Client: My target is small ribosomal subunit protein bS6 from Chloroflexota: MRQYELILILQPDLDEETRSGVIERVNTMIIESGGEIIKTDIWGTRQLAYEIQDFREGFYIYMEVSLSPASSTDFSQNLRYIEPIIRYMLIKED

The starting binder is an antibody Fv, numbered sequentially along each chain: VH: EVQLVQSGAEVKKPGESLKISCKGSGYTFPNYYVGWVRQMPGKGLEWMGMILADVALVYYSEKFKVQVTISADKSISTAYLQWSSLKASDTAMYYCARVKNIRVMALDYWGQGTLVTVSS VL: DIVMTQTPLSLSVTPGQPASISCRSSQSLVNDDGYNLLHWYLQKPGQSPQLLIYEGSNRASGVPDRFSGSGSGTDFTLKISRVEAEDVGVYYCMQSLEIPFTFGQGTKVEIK

What does the site look like?

Consultant: It is mostly strands, with a hydrophobic patch including target Ile7, Trp43, Tyr60 and Met89, a loop at Leu48 to Tyr50, and several charged residues. Heavy CDR-H2 makes most of the contacts. All structures and binding changes here are computed, not measured.

Client: Is heavy alanine 56 to methionine a neutral swap?

Consultant: No, it's predicted to be detrimental. Heavy Ala56 rests against target Leu48, Ala49 and Tyr50, with backbone hydrogen bonds to Ala49 and Tyr60. The methionine design has no reliable pose, perhaps for lack of room.

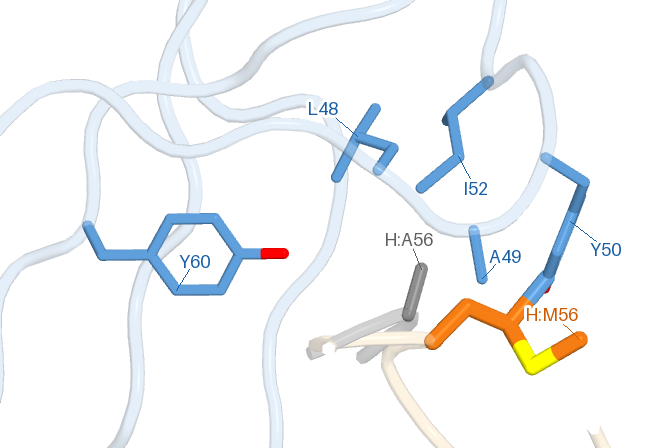
Heavy alanine 56 to methionine, old side chain gray and new orange, with target Leu48, Ala49 and Tyr50 in blue. Only one of the repeated predictions is pictured each time, with dashes for its possible hydrogen bonds; the text counts only contacts that most of the models share.

Client: Does heavy leucine 57 to threonine gain or lose affinity?

Consultant: It loses predicted affinity. Heavy Leu57 lies against target Trp43 and Tyr60. Threonine's placement is uncertain, but a shorter, more polar side chain may cover those rings poorly.

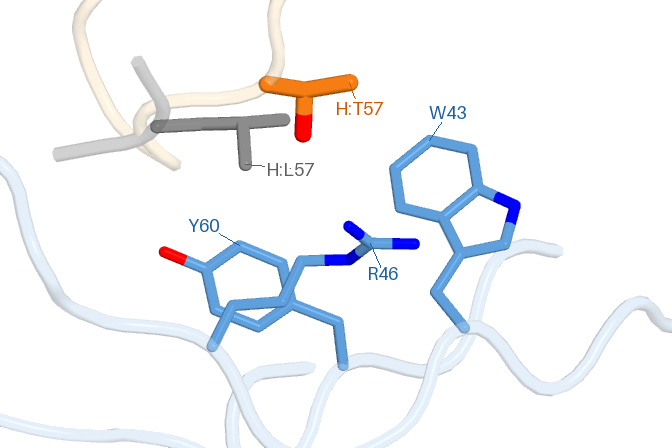
Heavy leucine 57 to threonine, with target Trp43 and Tyr60.

Client: Heavy alanine 56 to tryptophan: stronger or weaker?

Consultant: Weaker in the model, with no dependable pose. The bulky ring could prevent the close backbone approach that alanine makes to target Ala49.

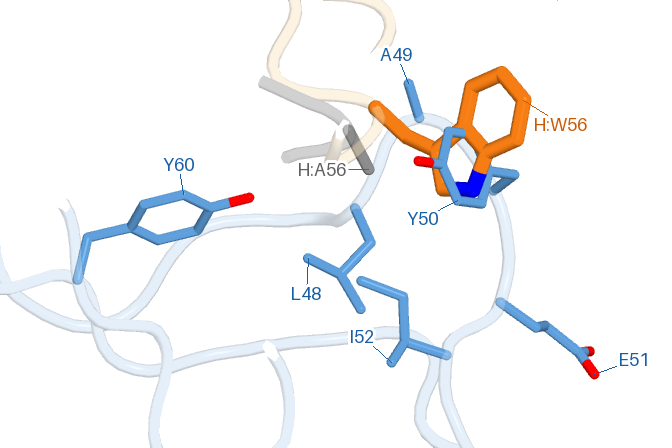
Heavy alanine 56 to tryptophan, overlaid on the earlier pose, with target Ala49 and Tyr50.

Client: Is heavy alanine 56 to leucine neutral?

Consultant: No, it's expected to hurt. Alanine's fit against the target loop gives way to an uncertain arrangement, suggesting that hydrophobicity cannot make up for extra size.

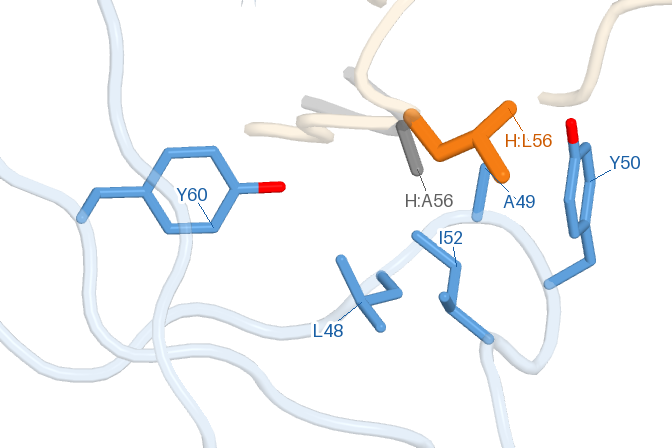
Heavy alanine 56 to leucine, with target Leu48, Ala49 and Tyr50.

Client: What happens to affinity with heavy leucine 57 to glutamate?

Consultant: Computed affinity falls, and the pose is unresolved. Burying a charge where leucine meets target Trp43 and Tyr60 is probably costly.

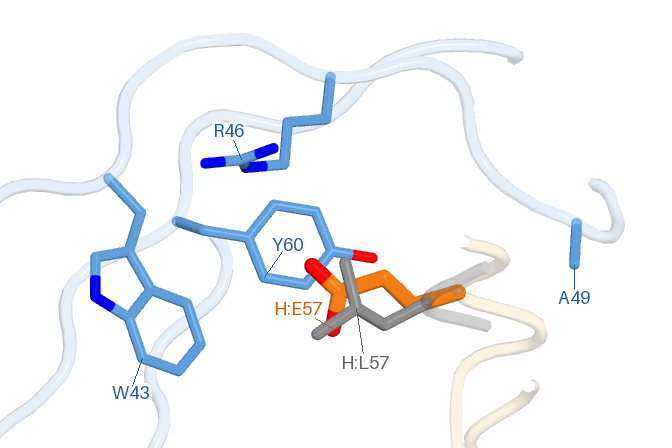
Heavy leucine 57 to glutamate, overlaid on the earlier pose, with target Trp43 and Tyr60.

Client: Is binding stronger or weaker with heavy alanine 56 to isoleucine?

Consultant: Weaker, by prediction. No trustworthy pose emerges, but isoleucine branches close to the backbone and might crowd the hydrogen bond to target Ala49.

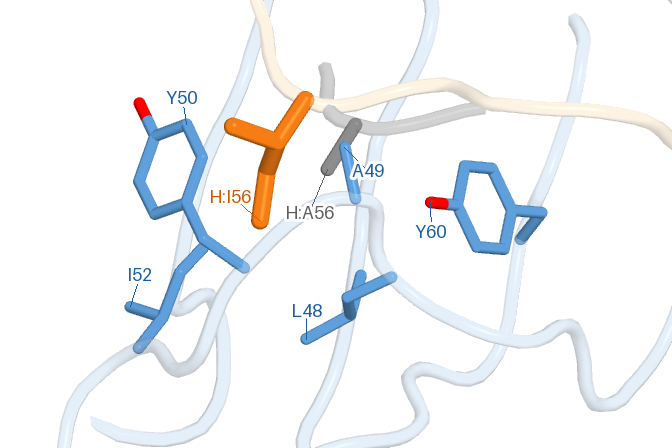
Heavy alanine 56 to isoleucine, with target Ala49, Tyr50 and Tyr60.

Client: Does heavy leucine 57 to phenylalanine leave binding unchanged?

Consultant: No, modelled binding worsens, and the design cannot be placed with confidence. Phenylalanine is hydrophobic too, so target Trp43 and Tyr60 seem to favor leucine's shape. The start remains the running best.

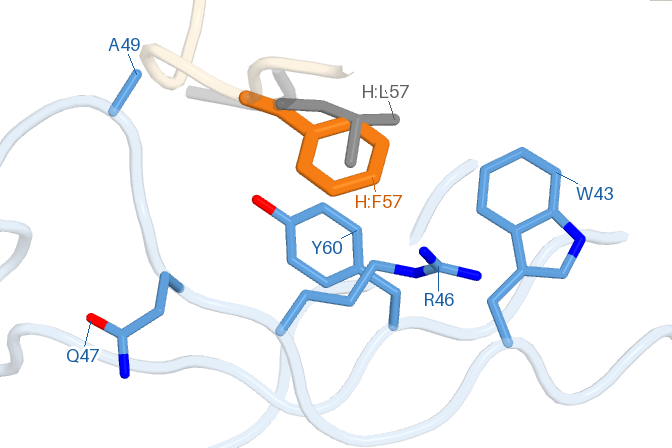
Heavy leucine 57 to phenylalanine, overlaid on the earlier pose, with target Trp43 and Tyr60.

Client: Does heavy alanine 53 to glutamate gain or lose affinity?

Consultant: It gains predicted affinity and becomes the running best. Either residue makes a backbone hydrogen bond to target Tyr50. Elsewhere, heavy Arg103 acquires a salt bridge to target Glu93, so the benefit may be indirect.

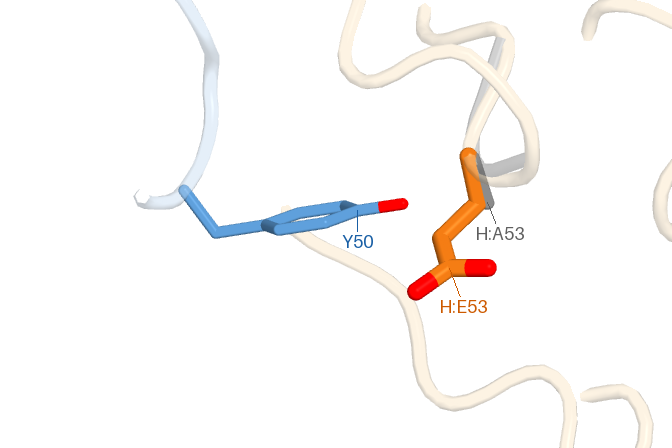
Heavy alanine 53 to glutamate, with target Tyr50.

Client: Heavy leucine 52 to asparagine: stronger or weaker than that design?

Consultant: Far weaker, the model says. Heavy Leu52 sits against target Met89, whereas the asparagine design has no settled pose. A polar amide is probably a poor partner for methionine.

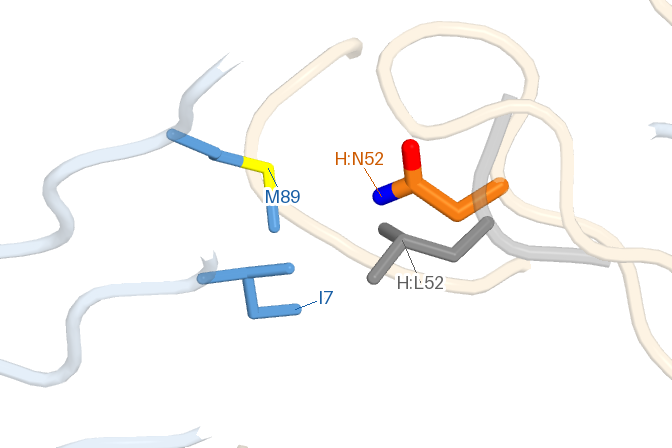
Heavy leucine 52 to asparagine, with target Ile7 and Met89.

Client: Is heavy alanine 56 to lysine a neutral change?

Consultant: No, it's predicted to be very detrimental. Its contacts cannot be assigned reliably. Like every replacement tried here, lysine is larger than alanine, and its charge may add a burial penalty.

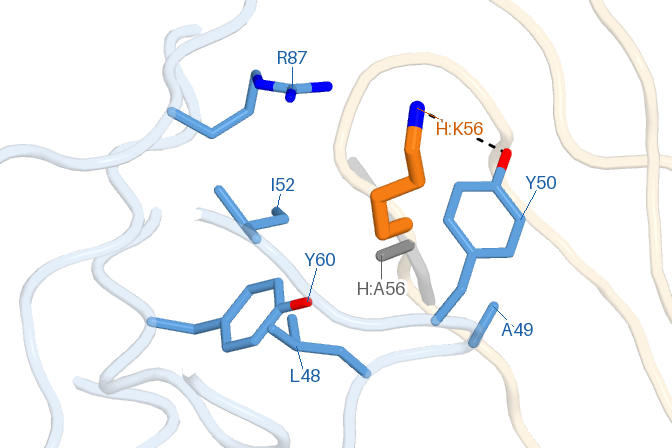
Heavy alanine 56 to lysine, with target Ala49, Tyr50 and Arg87.

Client: Does affinity rise or fall with heavy aspartate 54 to glutamate?

Consultant: Computed affinity rises greatly, and the swap is kept. Both residues touch target Met89 and make backbone hydrogen bonds to Tyr50 and Arg87. The extra methylene might ease the fit, but the unchanged contacts don't explain the gain.

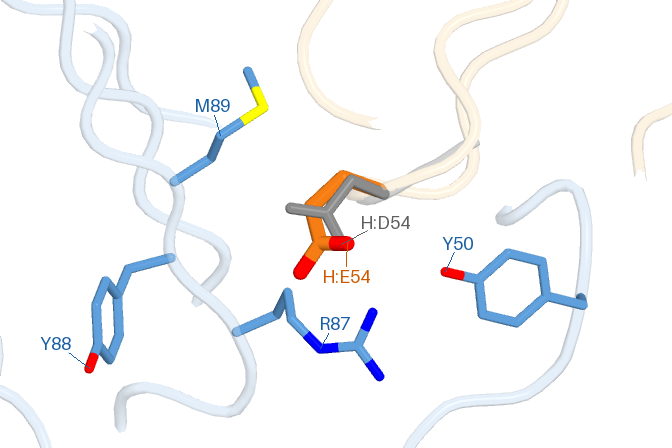
Heavy aspartate 54 to glutamate, with target Tyr50, Arg87 and Met89.

Client: Stronger or weaker for heavy arginine 103 to asparagine?

Consultant: Much weaker, as modelled. Asparagine keeps the backbone hydrogen bond to target Glu5 and adds packing there, but the salt bridge to target Glu93 becomes a hydrogen bond. Heavy Asn31 also loses contact with target Met89, and heavy Tyr59 its hydrogen bond to target Arg46. These target glutamates likely favor a long, positive side chain.

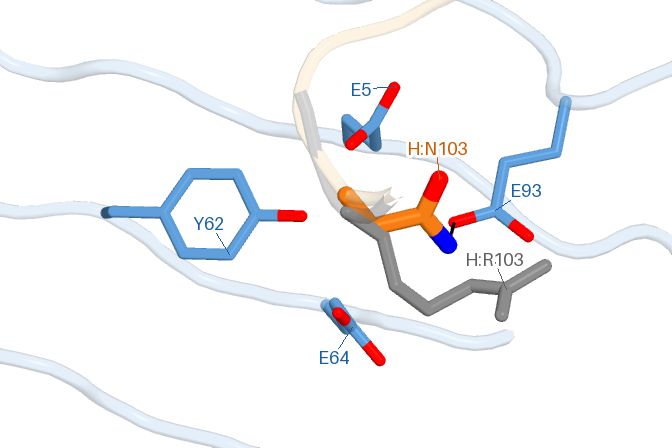
Heavy arginine 103 to asparagine, with target Glu5, Glu64 and Glu93.

Client: Is heavy valine 55 to tryptophan neutral for binding?

Consultant: No, a large loss is predicted. Heavy Val55 nestles among target Ile7, Ile9 and Met89, with a backbone hydrogen bond to Tyr60. Tryptophan yields no convincing pose and probably overfills that space.

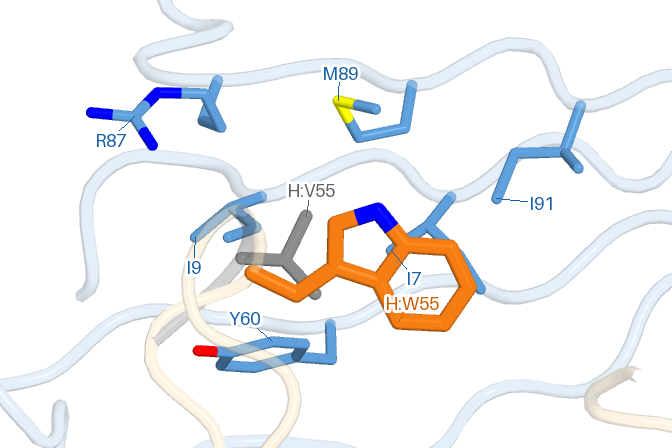
Heavy valine 55 to tryptophan, with target Ile7, Ile9, Tyr60 and Met89.

Client: Does heavy aspartate 108 to leucine gain or lose against the running best?

Consultant: It gains modelled affinity and is carried forward. Neither residue steadily touches the target, but heavy Arg103 now leans against target Glu64. The swap may adjust how CDR-H3 sits.

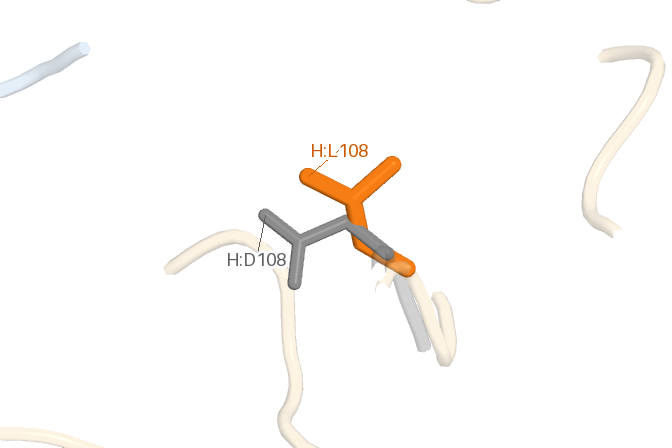
Heavy aspartate 108 to leucine, with no target residue close enough to draw.

Client: Does heavy tyrosine 32 to methionine bind more strongly or more weakly?

Consultant: Far more weakly, by prediction. In CDR-H1, heavy Tyr32 only grazes target Ile91 and Lys92, and methionine makes no lasting contact. Heavy Pro30 and Tyr33 gain packing on target Met89 and Ile91, respectively. However, heavy Leu52 loses target Met89, heavy Glu54 its backbone bond to target Tyr50, and heavy Val55 its packing against target Tyr60. The tyrosine may help position the neighboring loop.

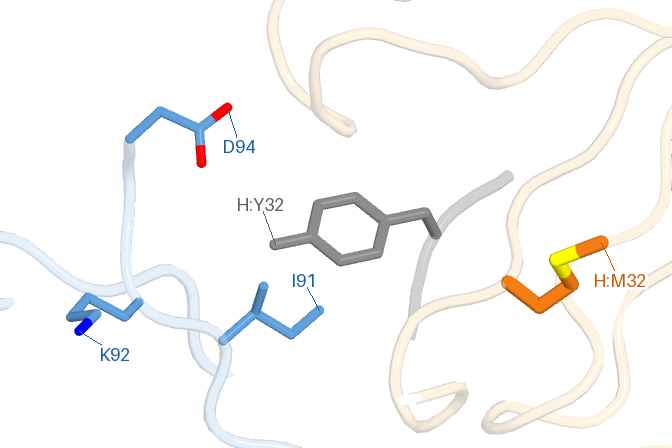
Heavy tyrosine 32 to methionine, with target Ile91 and Lys92.

Client: Is light leucine 37 to lysine neutral?

Consultant: No, it's predicted to be beneficial, giving a new running best. This CDR-L1 position has no stable target contact before or after, so the contacts offer no explanation.

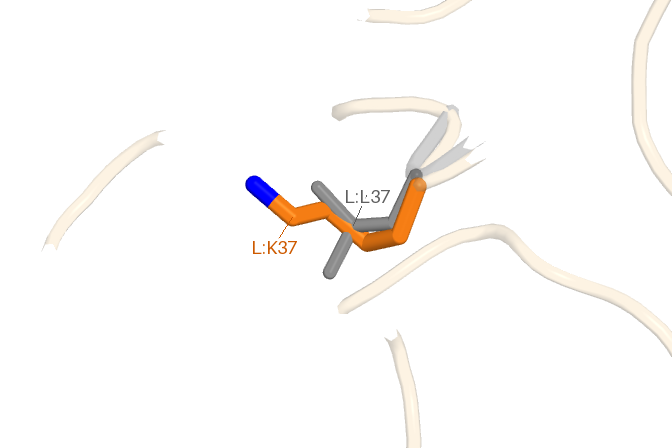
Light leucine 37 to lysine, with no target residue near enough to show.

Client: Does heavy lysine 100 to arginine gain or lose affinity?

Consultant: Neither; expected affinity is about the same, so lysine stays. It just brushes target Asp94, and arginine holds no steady contact, suggesting that this contact matters little.

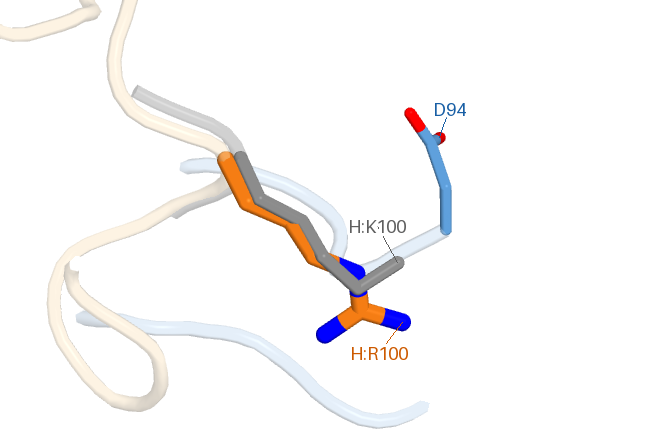
Heavy lysine 100 to arginine, with target Asp94.

Client: Which design ranks best overall?

Consultant: The one combining heavy alanine 53 to glutamate, heavy aspartate 54 to glutamate, heavy aspartate 108 to leucine and light leucine 37 to lysine. It is predicted to bind far better than the start, with a confidently modelled interface.

Its sequence is: VH: EVQLVQSGAEVKKPGESLKISCKGSGYTFPNYYVGWVRQMPGKGLEWMGMILEEVALVYYSEKFKVQVTISADKSISTAYLQWSSLKASDTAMYYCARVKNIRVMALLYWGQGTLVTVSS VL: DIVMTQTPLSLSVTPGQPASISCRSSQSLVNDDGYNKLHWYLQKPGQSPQLLIYEGSNRASGVPDRFSGSGSGTDFTLKISRVEAEDVGVYYCMQSLEIPFTFGQGTKVEIK

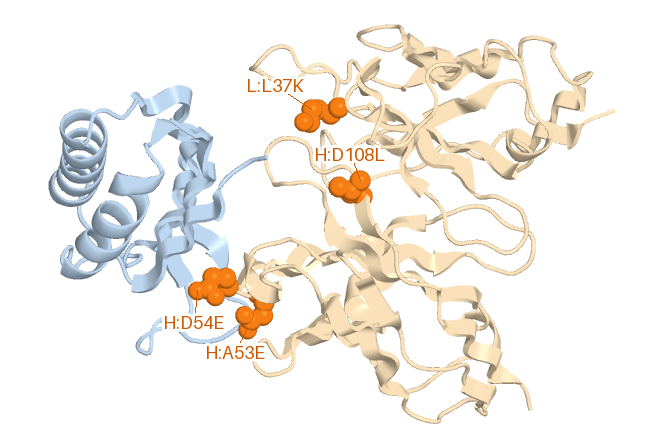
The whole final complex, target pale blue and binder pale orange, with side chains that differ from the start as orange spheres.

Client: So what does this target want from a binder?

Consultant: The predictions favor a closely fitting heavy CDR-H2: leucine at 52 against target Met89, compact valine at 55 on the hydrophobic strands, small alanine at 56 against the target loop, and leucine at 57 against target Trp43 and Tyr60. They prefer glutamate at heavy 53 and especially 54.

In CDR-H3, they favor heavy Arg103 pairing with target Glu93. Heavy Ile102 on the hydrophobic patch and light Asp33, salt-bridged to target Lys39, also belong to the interface, though no swap tests them. Away from the main contacts, heavy Tyr32, heavy Leu108 and light Lys37 are preferred.

The changes to avoid, by these predictions, are extra bulk at heavy 55 or 56, polar replacements at heavy 52 or 57, phenylalanine at heavy 57, methionine at heavy 32, and giving up the long, positive side chain at heavy 103.